Recognition of YusO by a helical minibinder

A surface that mixes exposed nonpolar side chains with charges of both signs is awkward to bind. A partner must cover the greasy parts while compensating every polar group that it strips of water. The putative HTH-type transcriptional regulator YusO, from Planctomycetota, posed this problem for a 70-residue minibinder.

Target sequence: MSPNKKSEPTQDPRPLQQELKKKAPFTSPHQEAVLNVLRTSDQFQNRFCRLLRKYGLTGSQYNVLRILRGEGKPLPSLEIADRMIQVVPAITGLIDRLEKQGFVSRDRSTVDRRVVNVAITNKGLDVLEPLDRPVETLHKQLLKHLDRSELSQLNHLLEKARSRLDAADD

Starting binder sequence: SVRSEIFSAAYVLERNKRPGFDDKVVRHFKNYVEDEGISAAEARRELRRALREIKNPRVRRVLRRMARSL

Modelled complex:
């Protein structure tokens, strides 16, 4: 049976088991929740990827430039990597590419000349500026069917879910 | 350079003490060395030189872990 598609915002959500055409039930609500997060993240990333590609950026490149603009000061590459939404195992290569494109520069720290910092350039700021409204619009489009209370709950539950991952010795 | 990566790691370690961060720093350095095609011998030489300058005991332990990870 085809899903019943209606105009927004009254569309009923479908259970993940139905979307995956899974024959057996999930082994636990923990499994179902983990898989829902992974599927949702993949769908969001695909939508951001399509938007950012129009401006010549990957998601990781965009994230670096946003971090540097938001900080307003140069940062070492390790600090940038630590602030990324997703782990980037090859941060040096990412920054090398951004530098070749003229979006960032490397300079020695004025505090400790042995430290090299990464700074966003004017060209980097210029590529970000036209993305601000489309990115904001995409955030709203992706979740416009959730009300303020539901968004608050979602944020809280995701933060709670991550709270034990760094503290666990596994 | 290897030297600048080592001192950048020391700088960030002194400012970030959350659980698991030392492991992240060791992985970051190992990835850097591999990506740049730097020999283990050269990287260990630079770590030994940096250890003569760095006094912070936690930073020194992380640098020694970096050397072992190579």
């Amino acid at each position: 049976m085809s899903p019943n598609k209606k105009s927004e915002p009254t569309q009923d959500p479908r259970p993940l088991q139905q979307e995956l055409k899974k024959k057996a039930p999930f082994t636990s609500p923990h499994q179902e929740a983990v898989l829902n997060v992974l599927r949702t993240s993949d769908q969001f990333q695909n939508r951001f990827c399509r938007l950012l590609r129009k401006y010549g950026l990957t998601g990781s490149q965009y994230n670096v430039l946003r971090i540097l603009r938001g900080e307003g000061k140069p940062l070492p590459s390790l600090e940038i990597a630590d602030r990324m939404i997703q782990v980037v195992p090859a941060i040096t290569g990412l920054i090398d590419r951004l530098e070749k494109q003229g979006f960032v520069s490397r300079d020695r720290s004025t505090v400790d000349r042995r430290v090299v910092n990464v700074a966003i350039t004017n060209k980097g700021l210029d590529v970000l500026e036209p993305l601000d409204r489309p990115v904001e619009t995409l955030h709203k489009q992706l979740l416009k069917h959730l009300d303020r209370s539901e968004l608050s709950q979602l944020n809280h539950l995701l933060e709670k879910a991550r709270s034990r991952l760094d503290a666990a010795d596994d | 350079s290897v030297r600048s990566e080592i001192f950048s790691a020391a700088y960030v370690l002194e400012r970030n003490k959350r659980p698991g961060f030392d492991d992240k720093v060791v992985r970051h350095f190992k990835n850097y060395v591999e990506d740049e095609g730097i020999s283990a011998a050269e990287a260990r030489r630079e770590l030994r030189r940096a250890l003569r300058e760095i006094k912070n005991p936690r930073v020194r332990r992380v640098l020694r872990r970096m050397a072992r990870s190579l």

All structures and effects on binding described here came from a structure prediction model, and none was measured in a laboratory. Each variant was built on, and compared with, the best design so far, called the incumbent.

The first variant combined S4E, F7N and F21Y. In the binder's first helix, Ser4 had rested on target Val116 and Phe7 on target Arg114, while Phe21 in the second helix had met target Asp82. The variant was predicted to bind far worse. It could not be placed reliably on the target, and no single swap could be blamed.

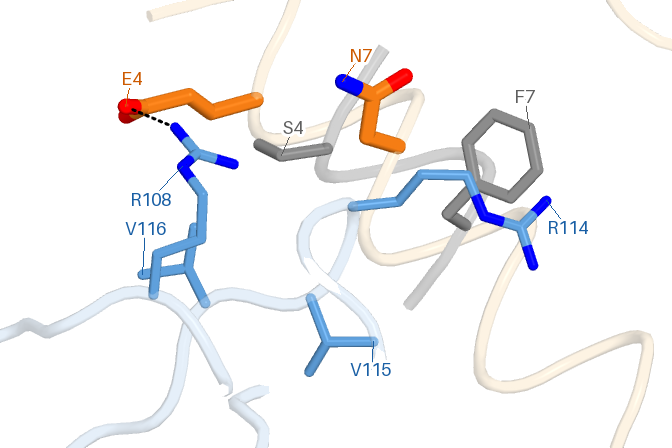
S4E and F7N near target Arg108, Arg114, Val115 and Val116, with old side chains gray, new ones orange and target residues blue. Only one of the repeated predictions is pictured each time, with dashes for its possible hydrogen bonds; a bond that most other predictions lack is treated as absent in the text.

F21H alone changed the ring that lay against target Asp82. The swap was predicted to impair binding. The binder's position became uncertain, perhaps because the smaller, more polar imidazole packed less well than a phenyl ring.

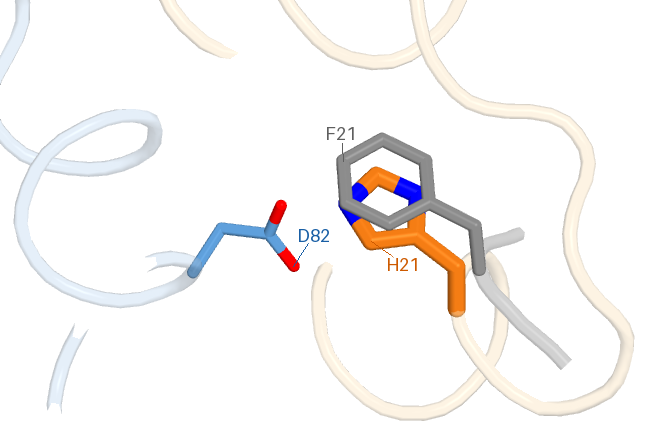
F21H beside target Asp82.

The next variant joined F21H to F7Q and P19K. The phenylalanines had contacted target Asp82 and Arg114, and Pro19, in a binder loop, had grazed target Asp166. The result was far inferior by the score, with no dependable binding geometry. Since F21H alone had cost less, one or both added swaps probably deepened the loss.

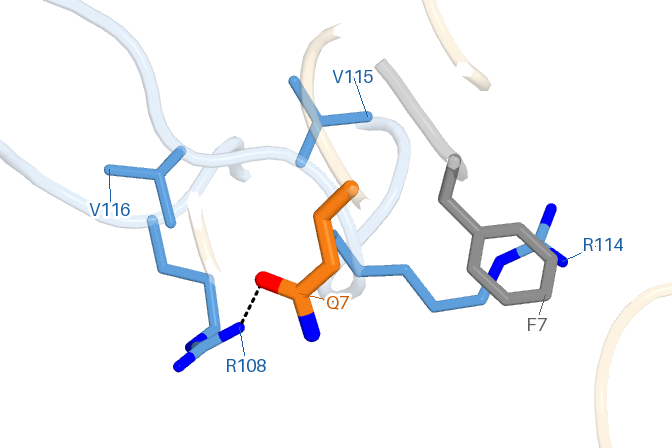
F7Q near target Arg108, Arg114, Val115 and Val116.

S4E, F7D and A9V all fell in the first helix, where Ser4 had met target Val116, Phe7 had met target Arg114 and Ala9 had just reached target Leu78. This variant was predicted to bind worse. Its placement was unresolved, so contacts could not explain why it suffered less than the earlier variants lacking Phe7.

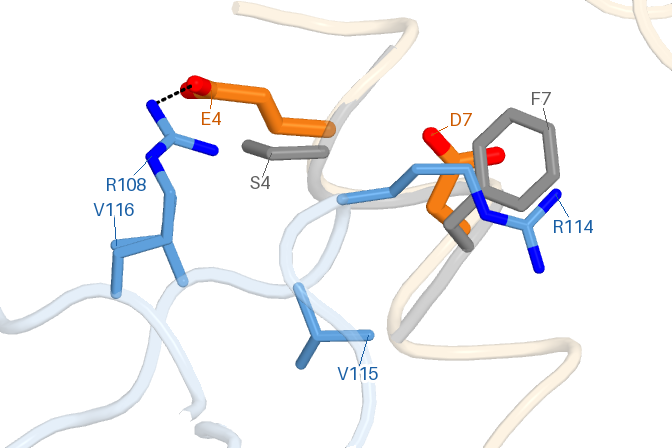
S4E and F7D near target Arg108, Arg114, Val115 and Val116.

D23N neutralized a second-helix aspartate that had no lasting contact with the target. Predicted binding was essentially unchanged, and the swap was set aside. Asn23 leaned on target Asp170, while binder Asn31 lost its hydrogen bond to the backbone of target Pro89.

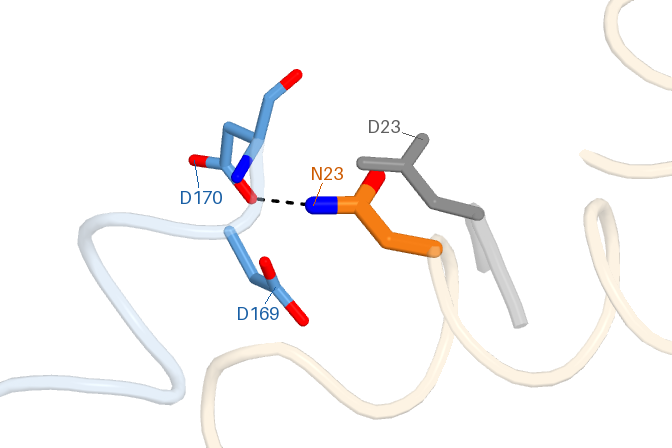
D23N near target Asp169 and Asp170.

E36A removed a second-helix carboxylate that sat close to the like charge of target Asp96. The variant was about level by the score, and the starting design remained the incumbent. Ala36 made no persistent contact, suggesting that relief of this repulsion was worth little by itself.

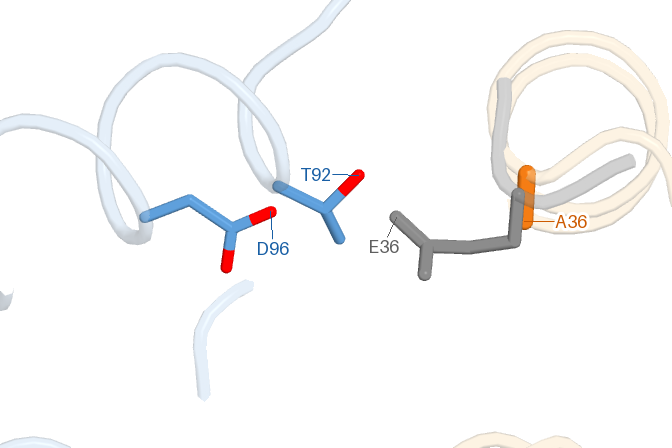
E36A near target Thr92 and Asp96.

D35E lengthened a second-helix side chain that had only brushed target Pro89 and Ala90. The swap was predicted to improve binding greatly, and the variant became the incumbent. Glu35 lay against target Ala90 and Thr92 and hydrogen-bonded to the backbone of Thr92 and Gly93, although binder Asn31 lost its bond to target Pro89. The extra methylene probably let the carboxylate reach the start of a target helix, where unpaired amide groups welcome a negative charge.

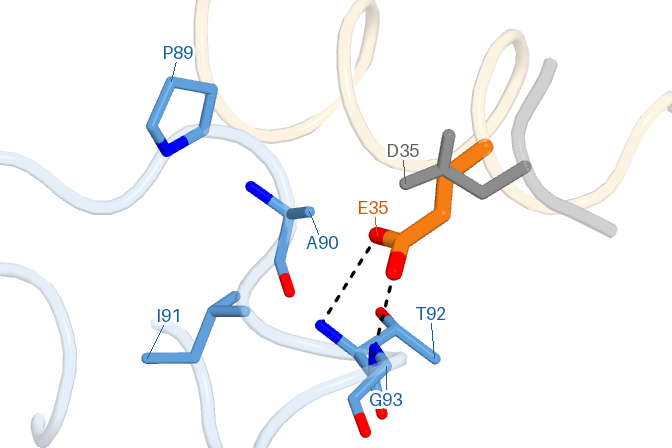
D35E beside target Pro89, Ala90, Ile91, Thr92 and Gly93.

V12M replaced a first-helix valine seated on target Pro76 and Leu78. The variant was inferior by the score. Met12 touched target Leu78 and Glu79 but no longer Pro76, so the compact, branched valine seemed the closer fit.

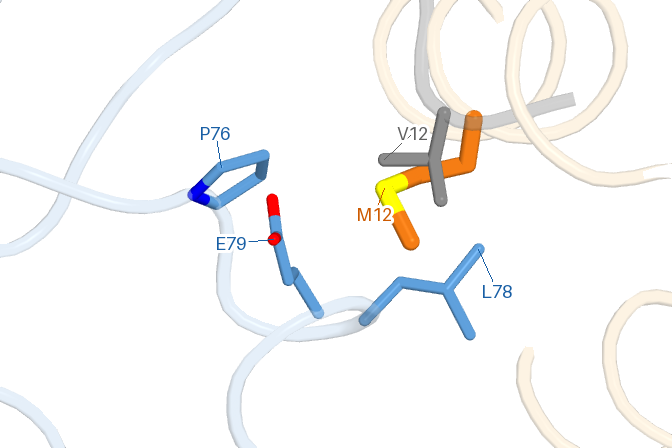
V12M beside target Pro76, Leu78 and Glu79.

F7E put an acid in place of the ring lying on target Arg114. It was predicted to impair binding severely, and no reliable complex emerged. An opposite charge was apparently no substitute for an aromatic face, which can cover both the aliphatic stem and the flat guanidinium group of arginine. That reading also fitted the earlier variants at this position.

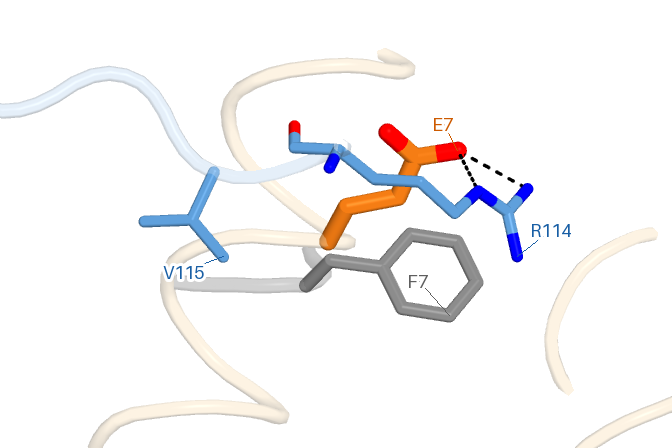
F7E beside target Arg114 and Val115.

S4F, S8Y and R18K came together. Ser4 had contacted target Val116, Ser8 in the same helix had skimmed target Pro76, Val115 and Val116, and loop residue Arg18 had formed a salt bridge with target Asp82. The variant was predicted to bind far worse and had no trustworthy placement. Large rings may have crowded a close approach between the proteins, though the altered loop could also have contributed.

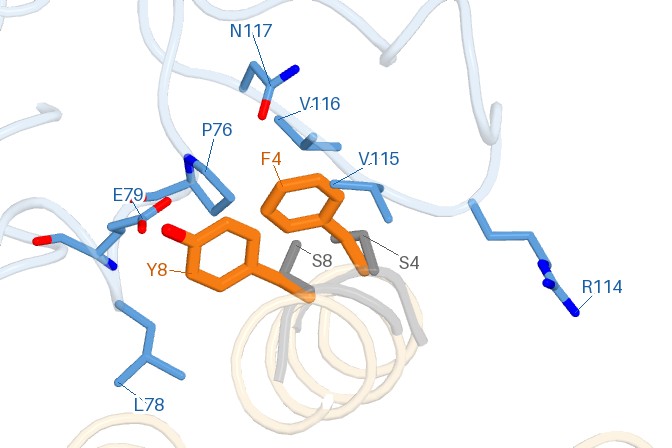
S8Y and S4F laid onto the earlier design's pose, near target Pro76, Leu78, Glu79 and Arg114 to Asn117.

D23N was then made in the Glu35 background, where Asp23 still lacked a regular target partner. Predicted binding hardly moved, and the incumbent stayed. Asn23 likewise found no stable contact, as would suit a peripheral position.

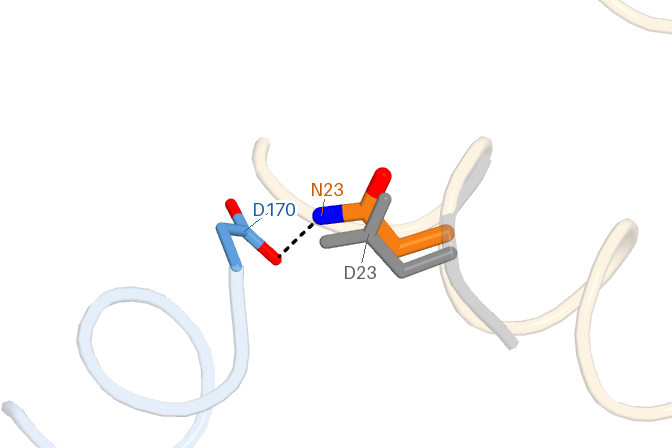
D23N near target Asp170.

E36H exchanged the glutamate near target Asp96 for histidine. The swap was predicted to impair binding. His36 hydrogen-bonded to that aspartate, and binder Ser8 and Asn31 gained bonds to the backbone of target Val116 and Pro89, respectively. However, binder Glu35 lost both its packing and its backbone bond with target Thr92, which may have outweighed these additions.

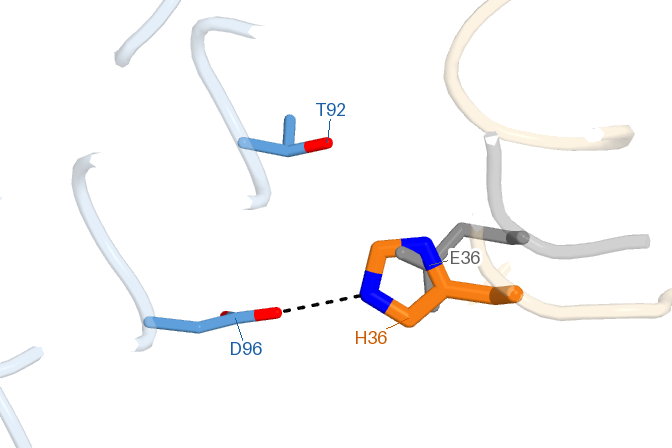
E36H near target Thr92 and Asp96.

F7T, S8W and R18Y replaced the ring on target Arg114, the serine lightly touching target Pro76, Val115 and Val116, and the arginine paired with target Asp82. The variant was far inferior by the score, and its contacts could not be assigned. Lost aromatic packing, crowding and a broken salt bridge were all plausible but inseparable causes.

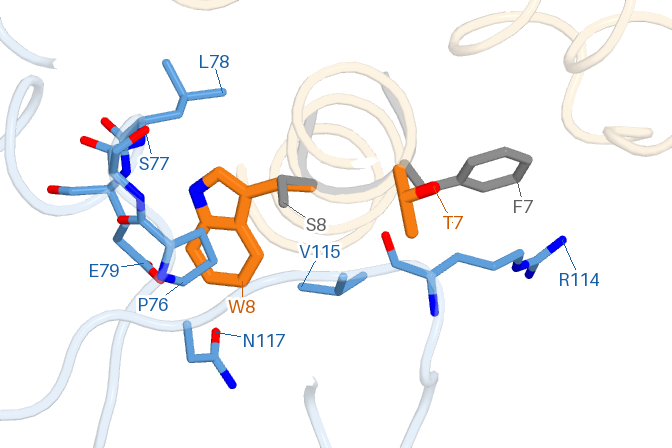
S8W and F7T laid onto the earlier design's pose, near target Pro76 to Glu79, Arg114, Val115 and Asn117.

V25A trimmed a second-helix valine that pressed on target Leu78. The variant was predicted to bind far better and became the incumbent. Ala25 scarcely reached the leucine, but binder Phe21 now packed against it, and binder Ser8 hydrogen-bonded to the backbone of target Val116. The valine had probably acted as a wedge, keeping other residues from settling onto the target.

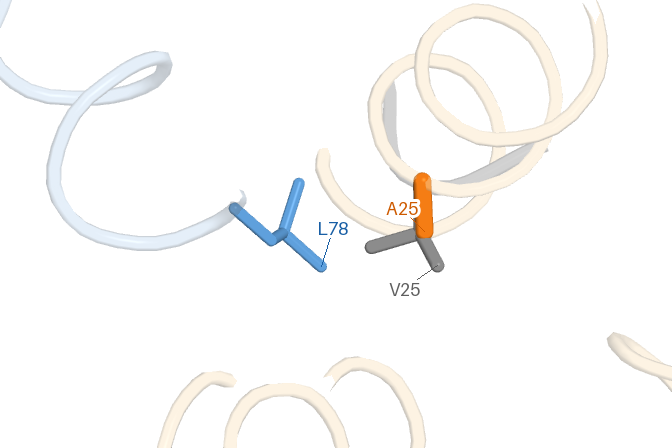
V25A beside target Leu78.

A9I, D23N and E36K were added together. Ala9 had made glancing contact with target Leu78, as had Asp23 with target Asp169, and Glu36 still faced target Asp96. The combination was superior by the score, and all three swaps were carried forward. Ile9 packed against target Leu78, Asn23 had no regular partner, and Lys36 lay on target Thr92 while forming a salt bridge with Asp96. Added nonpolar contact and complementary charge were both likely contributors, but neither was tested alone.

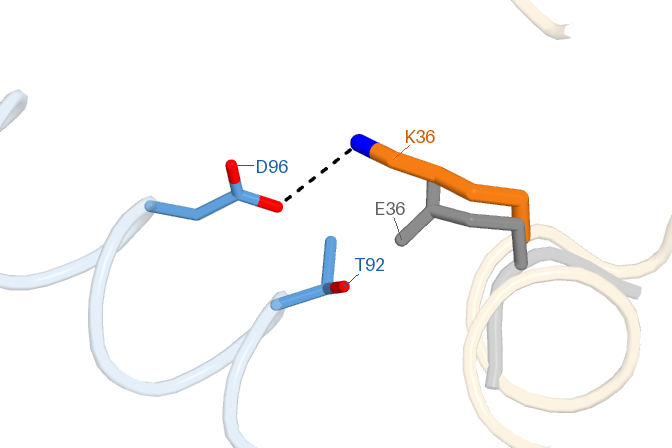
E36K near target Thr92 and Asp96.

N16D charged a binder loop residue that had hydrogen-bonded to target Glu79. Predicted binding was about the same, and the swap was not kept. Asp16 sat near the like charges of target Glu79 and Asp82, and binder Val12 lost contact with Glu79. These contacts did not explain the absence of a penalty.

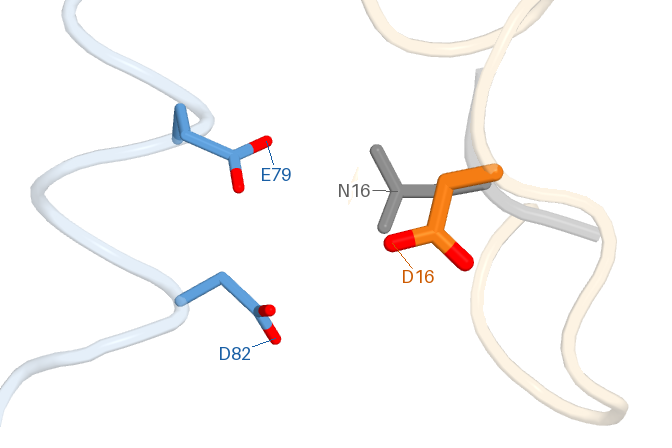
N16D near target Glu79 and Asp82.

The best design overall carried A9I, D23N, V25A, D35E and E36K. It was predicted to bind far better than the start, through a confidently modelled interface.

Final binder sequence: SVRSEIFSIAYVLERNKRPGFDNKAVRHFKNYVEEKGISAAEARRELRRALREIKNPRVRRVLRRMARSL

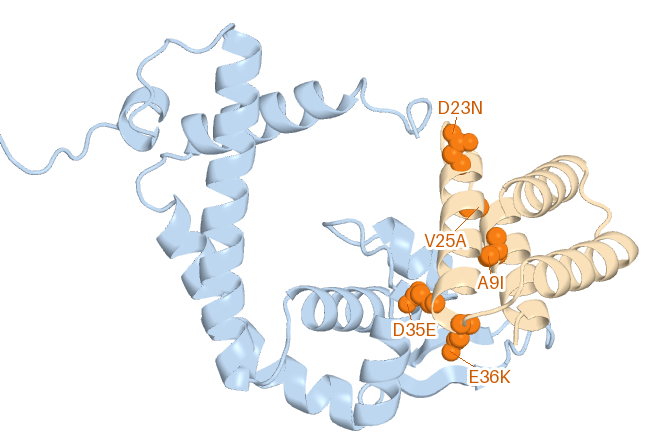
The whole final complex, with the target pale blue, the binder pale orange and side chains that differ from the start as orange spheres.

The predictions favored a binder that fitted closely around target Leu78, using Ile9, a compact Val12, Phe21 and His28, with a small alanine at position 25. They also favored an aromatic Phe7 against target Arg114, and a glutamate at position 35, long enough to reach the backbone of target Thr92 and Gly93. In the best model, binder Arg18 and Lys24 paired with target Asp82, and binder Lys36 with target Asp96, although the separate worth of these salt bridges was not established. Binder positions 16 and 23 tolerated either an amide or an acid.

The predictions disfavored polar replacements for Phe7, methionine at binder position 12, and histidine at 21 or 36. Bulky rings in place of Ser4 or Ser8 were also suspect, though they were seen only alongside other swaps. Overall, the models preferred side chains sized to the available space, and new hydrogen bonds appeared not to pay when they loosened the hold of Glu35 on the target backbone.